The binder covered a patch of strands, with neighbouring loops and one side of a helix, on a Pseudomonadota protein containing a calcium/calmodulin-dependent protein kinase II association domain. This surface presented two methionines among polar and charged side chains.

Target sequence: MKKQIVLAALCSLVSLPALADKALVCTPVKPAQIADLFDEWNAALQTGDAKKVADKYLQDAVLLPTVSNKPRLSDAERIDYFEHFLANKPMGTIDSRTIRLGCNEAIDTGTYTFAFKDMSSVSARYTFTYAWNGQDWKISTHHSSAMPEK

Starting minibinder, 94 residues: GGISEEEFLAKLERYMAKMEKFFKKNPRWKETFLDMLKRLAKAKAKGKKPKGITKKKIREFFDLMYKQMKQQGDNAVSKEEMKEFAEAIIRYFF

Here is the predicted structure of the unmutated complex.
Amino acid sequence: MKKQIVLAALCSLVSLPALADKALVCTPVKPAQIADLFDEWNAALQTGDAKKVADKYLQDAVLLPTVSNKPRLSDAERIDYFEHFLANKPMGTIDSRTIRLGCNEAIDTGTYTFAFKDMSSVSARYTFTYAWNGQDWKISTHHSSAMPEK
Amino acid sequence: GGISEEEFLAKLERYMAKMEKFFKKNPRWKETFLDMLKRLAKAKAKGKKPKGITKKKIREFFDLMYKQMKQQGDNAVSKEEMKEFAEAIIRYFF
């Protein structure tokens, strides 16, 4: 009897929408575009506005600052940190850099130096990690540690 | 024995022109640089040493400024020119 053959054909038509599942899409990015994210973060420092600096971070980003034992895990905690950091009018400069790209993720790691309004400076080791959130590249983690030698 | 006022002012004018694009893009670097010159000029007019500004700080500041220019793709001033500019300031004011 042909009735079960017709039912099997109808079942095969139902499976076609499952074959259209979304594929993972890696947003195109070049190392120079990741390097530009530091420049944007650094320019935000020059505004003196802690909120503008904190806006470069994901809502759930982790900031591990050089001179505090506390990780900054919320937008409010990062704003608080930058309100203090910005008081000295920092100007950042990259001294050494390595950029690694992943799918919708990137790492920028190396050493940087901050000059301040009194012309003093401090050097540190850094790692920024970035993630693509569907619209913008944002900082997912930021670790900064002091240079241990003179 | 360092550098005449005429030679210093000529170098200052030349390098300020070369760095115009960088300073427009980086107002905090410009502000800090001009404040340094103002403080050095004030001390010189009074026959006194500038307080809080050393030769070492000037050299380090100019080295960092050069590195930032390079990071931004600004090639208007070479490393040698930036060093010359810093040393001209040092020779005129110290």

Every structure and outcome described here came from computation, and no affinity was measured. Each mutant was made from the running best binder and compared with it.

## Mutant 1: L64A

Leu64, in the binder's third helix, rested against target Thr113. With L64A introduced, the predicted affinity fell, and the starting design remained the running best. Ala64 only grazed target Thr93, although binder Trp29 gained contact with that residue. Alanine was probably too short to reach Thr113.

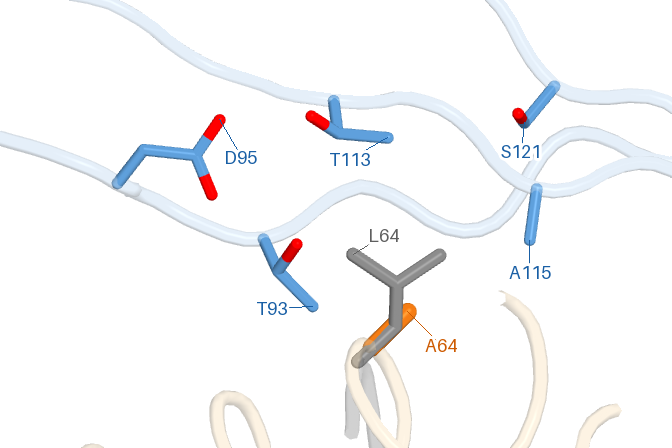
L64A near target Thr93, Thr113 and Ala115, with the old side chain gray, the new one orange and target residues blue. Throughout, dashed lines are the polar contacts of just the one model drawn; the text counts only contacts that most of the models share.

## Mutant 2: Q68I

Binder Gln68, also in helix 3, lightly brushed target Asp39, Asn42, Gly92 and Thr93. For Q68I, modelled binding stayed about the same, and the mutation was not kept. Ile68 settled against Thr93, to which binder Gln71 now hydrogen-bonded, while binder Lys67 lost its packing there. The gains and losses may have cancelled.

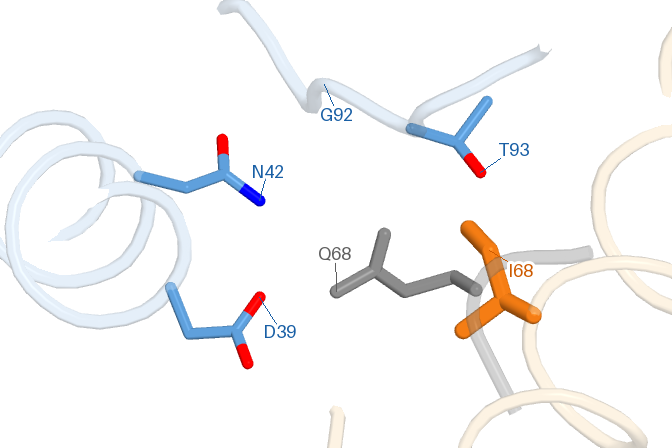
Q68I beside target Asp39, Asn42, Gly92 and Thr93.

## Mutant 3: L64H and Q71D

In helix 3, binder Leu64 touched target Thr113, while binder Gln71 skimmed target Asp39, Ile94 and Arg97. The L64H and Q71D changes together hurt predicted binding and were dropped. His64 still met Thr113. Asp71 formed a salt bridge with Arg97 but lay close to the similarly charged Asp39. Repulsion, histidine's polarity or both could have been responsible.

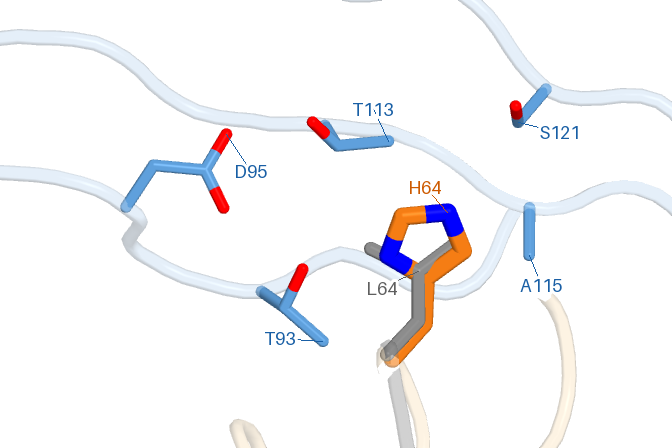
L64H among target Thr93, Asp95, Thr113, Ala115 and Ser121.

## Mutant 4: T32V

Thr32, in the binder's second helix, lay against target Met91 and Lys117. Computed affinity improved with T32V, which became the running best. Val32 kept both contacts, and binder Lys57 gained a hydrogen bond to the backbone of target Asp118. Replacing a hydroxyl with a methyl preserved the branched shape and probably better suited the methionine and the lysine's hydrocarbon stem.

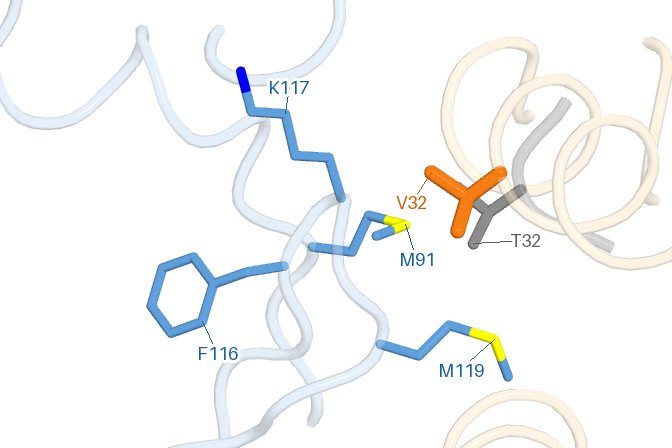
T32V with target Met91, Phe116, Lys117 and Met119.

## Mutant 5: W29F and K67R

Binder Trp29, in helix 2, leaned on target Met91. Binder Lys67, in helix 3, touched target Thr93 and formed a salt bridge with Asp95. With W29F and K67R introduced, predicted affinity fell sharply, and neither was kept. Phe29 retained Met91 and Arg67 retained the salt bridge, but the Thr93 contact disappeared, as did that between binder Val32 and target Lys117. Altered packing may have mattered, though neither mutation could be blamed alone.

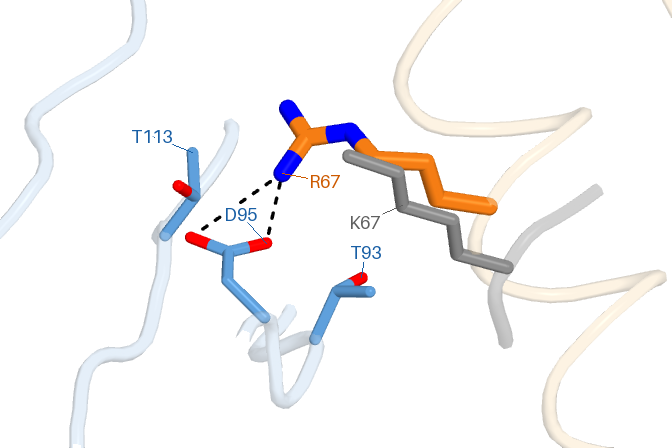
K67R near target Thr93, Asp95 and Thr113.

## Mutant 6: L64M

Binder Leu64 still sat against target Thr113. For L64M, modelled binding went down, so leucine stayed. Met64 reached target Thr113, Ala115 and Ser121, while binder Lys57 lost its hydrogen bond to target Asp118. The longer, more flexible side chain may have disturbed the seating of helix 3 despite its wider reach.

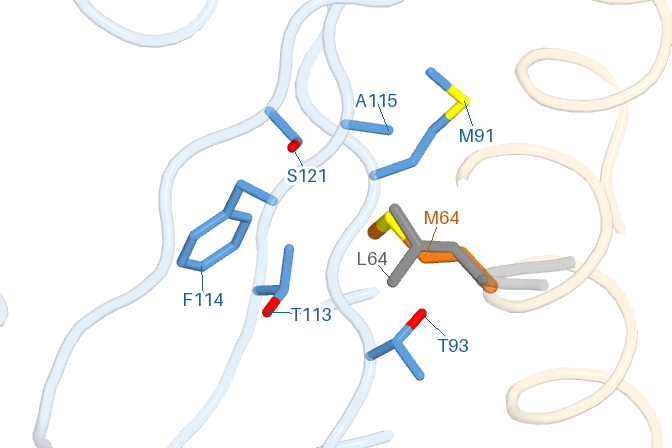
L64M among target Met91, Thr93, Thr113, Ala115 and Ser121.

## Mutant 7: K67H

Binder Lys67 lay across target Thr93 and paired with Asp95. The K67H change hurt predicted binding and was discarded. His67 made only glancing contact with Thr93, and the salt bridge was gone. Shorter and mostly uncharged, histidine probably lacked the reach and charge suited to this spot.

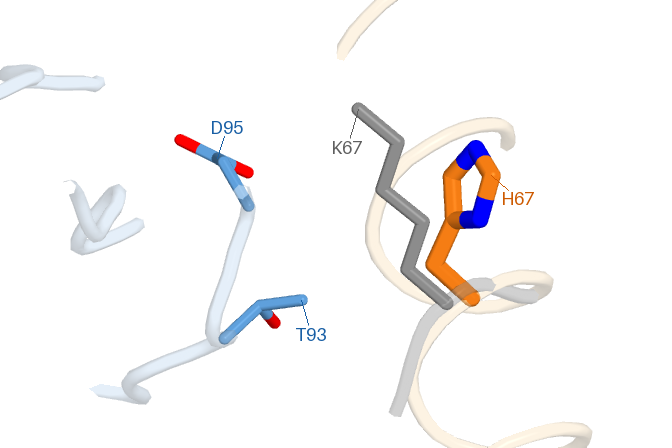
K67H beside target Thr93 and Asp95.

## Mutant 8: R28N

Binder Arg28, in helix 2, touched target Gln46, Lys89 and Met91. Its backbone hydrogen-bonded to Gln46, and it also bonded to that residue's backbone. Expected affinity improved over the running best, so R28N was carried forward.

Asn28 kept the packing and its own backbone bond, but exchanged the bond to the Gln46 backbone for one to the backbone of target Pro90. Binder Pro27 and Ile53 gained contacts with target Gln46 and Met119, respectively. A short amide may have fitted this loop better than a long, charged side chain.

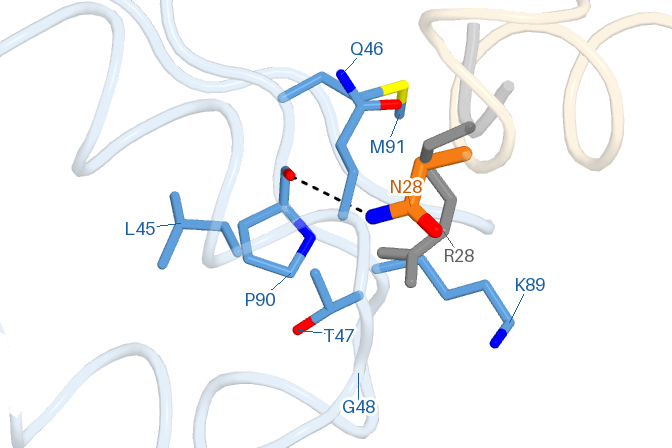
R28N with target Gln46, Lys89, Pro90 and Met91.

## Mutant 9: W29Q

Binder Trp29 rested on target Met91. With W29Q introduced, computed affinity fell steeply, and tryptophan was retained. Gln29 still touched Met91, but binder Asn28 and Val32 no longer did, and binder Asn26 lost a hydrogen bond to target Gln46. New contacts from helix 3 did not compensate. The large indole ring probably supported the surrounding interface, consistent with the earlier mutant containing phenylalanine.

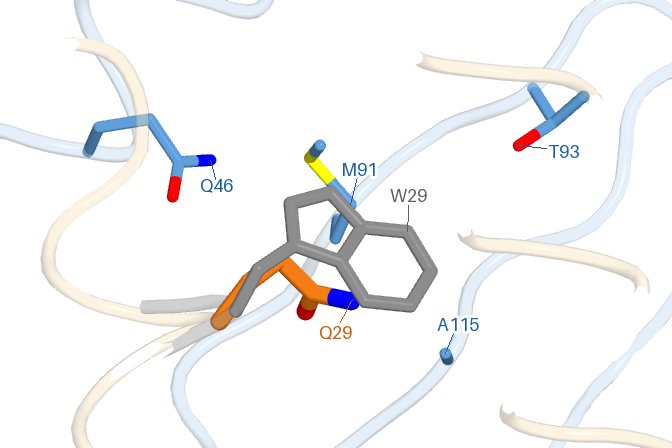
W29Q near target Gln46, Met91, Thr93 and Ala115.

## Mutant 10: E31P

Binder Glu31, in helix 2, lay alongside target Lys89 and formed a salt bridge with it. For E31P, predicted binding went down greatly, and the mutation was rejected. Pro31 had no persistent target contact, and binder Lys57 lost its packing against target Met119. Beyond removing the charge pair, proline may have strained the helix, since it lacks a backbone amide hydrogen.

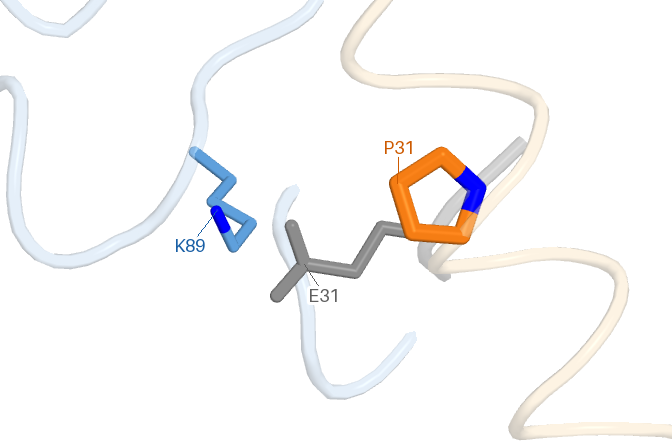
E31P beside target Lys89.

## Mutant 11: I53Y and L64V

Ile53, in a binder loop, touched target Met119, while binder Leu64 met target Thr113. The I53Y and L64V changes badly hurt modelled binding and were left behind. Tyr53 kept Met119, but Val64 scarcely reached target Thr93 and Thr113. Valine's shortness echoed the alanine result, although tyrosine's bulk could also have contributed.

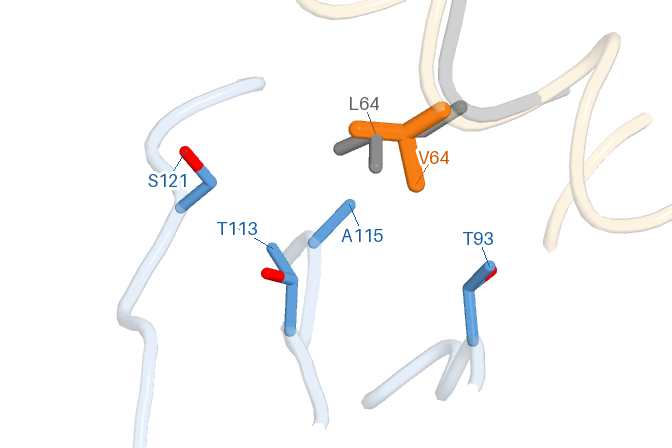
L64V with target Thr93, Thr113, Ala115 and Ser121.

## Mutant 12: N28I and I53R

Binder Asn28 contacted target Gln46, Lys89 and Met91 and bonded to the Pro90 backbone, while binder Ile53 touched target Met119. Predicted affinity diminished with N28I and I53R, leaving the running best unchanged. Ile28 preserved the packing but lost the Pro90 bond, Arg53 found no lasting partner, and binder Asn26 lost its bond to target Gln46. Either removing the amide or placing a charge near methionine might explain the decline.

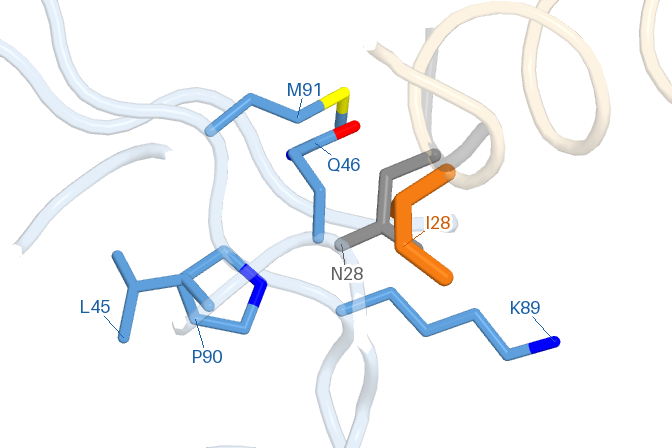
N28I near target Leu45, Gln46, Lys89, Pro90 and Met91.

## Mutant 13: K49P and E60T

Lys49, in a binder loop, made no stable target contact, and binder Glu60, in helix 3, only brushed target Ser121. With K49P and E60T introduced, predicted affinity rose, and both entered the running best. Pro49 likewise lacked a partner, and Thr60 still just grazed Ser121, so the contacts did not explain the gain. Loop stiffening was one possibility, but neither mutation was tested alone.

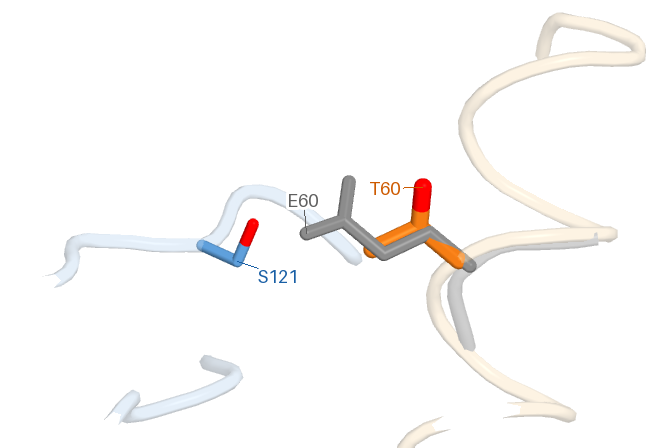
E60T beside target Ser121.

## Mutant 14: L64M

In the updated binder, Leu64 again rested on target Thr113. For L64M in this setting, computed binding went down sharply, and leucine was kept. Met64 touched target Thr113, Phe114 and Ala115, and its backbone hydrogen-bonded to Thr93. These added contacts did not account for the loss, suggesting that leucine's shape mattered more than extra reach.

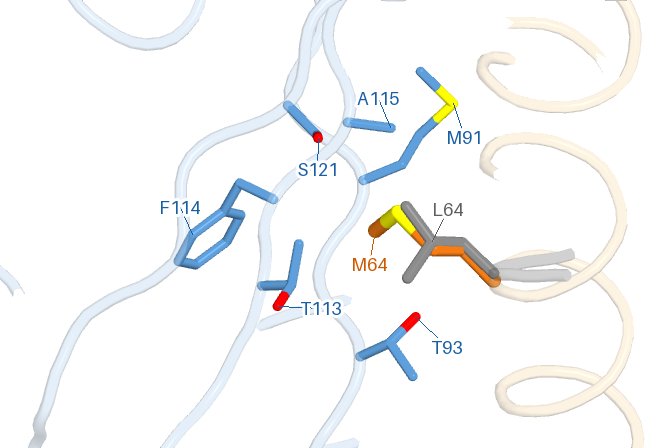
L64M among target Thr93, Thr113, Phe114 and Ala115.

## Mutant 15: F61Q

Binder Phe61, in helix 3, spanned target Met91 and Met119. The F61Q change severely hurt predicted binding and was not adopted. Gln61 kept only Met119, and binder Lys57 lost its bond to target Asp118, though binder Trp29 gained contact with target Ala115. A polar amide was probably a poor substitute for an aromatic ring between two methionines.

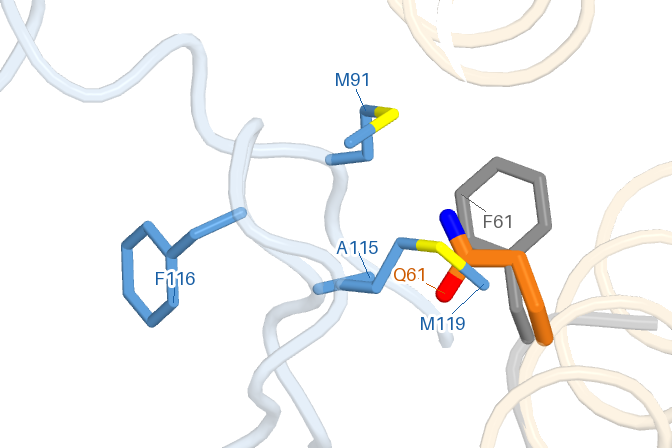
F61Q with target Met91, Ala115, Phe116 and Met119.

The best design overall carried T32V, R28N, K49P and E60T. Its predicted binding was far better than that of the start, and its interface was modelled with confidence.

Final sequence: GGISEEEFLAKLERYMAKMEKFFKKNPNWKEVFLDMLKRLAKAKAKGKPPKGITKKKIRTFFDLMYKQMKQQGDNAVSKEEMKEFAEAIIRYFF

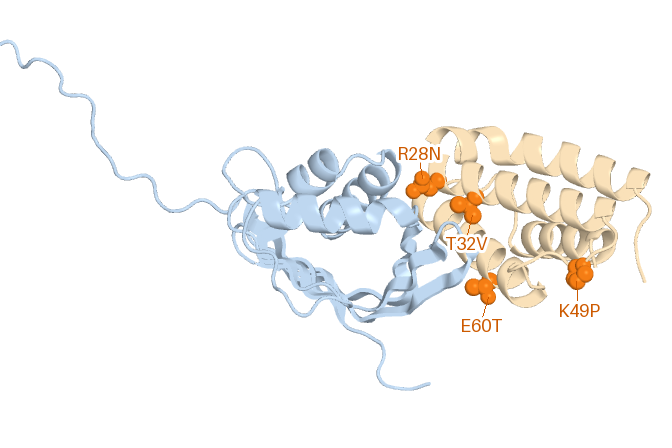
The final complex, with the target pale blue, the binder pale orange and side chains that differ from the start as orange spheres.

The predictions favored a nonpolar cover over the target's methionines: binder Trp29 and Val32 on Met91, binder Met36 and Ile53 on Met119, and the ring of binder Phe61 across both. Against target Thr113, they preferred leucine at binder position 64 to shorter or longer side chains.

Around this core they favored well-placed polar groups. These included a short amide at binder position 28 for the target Pro90 backbone and an acid at position 31 for target Lys89. Binder Asn26, Lys57, Gln68 and Gln71 supplied hydrogen bonds to target Gln46, Asp118, Asn42 and Ile94, respectively. Lysine remained preferred at binder position 67 against target Thr93, although its salt bridge was absent from the final model.

The predictions argued against replacing the binder's central aromatics with glutamine, putting proline at position 31, or accepting a mutation merely because it touched more of the target.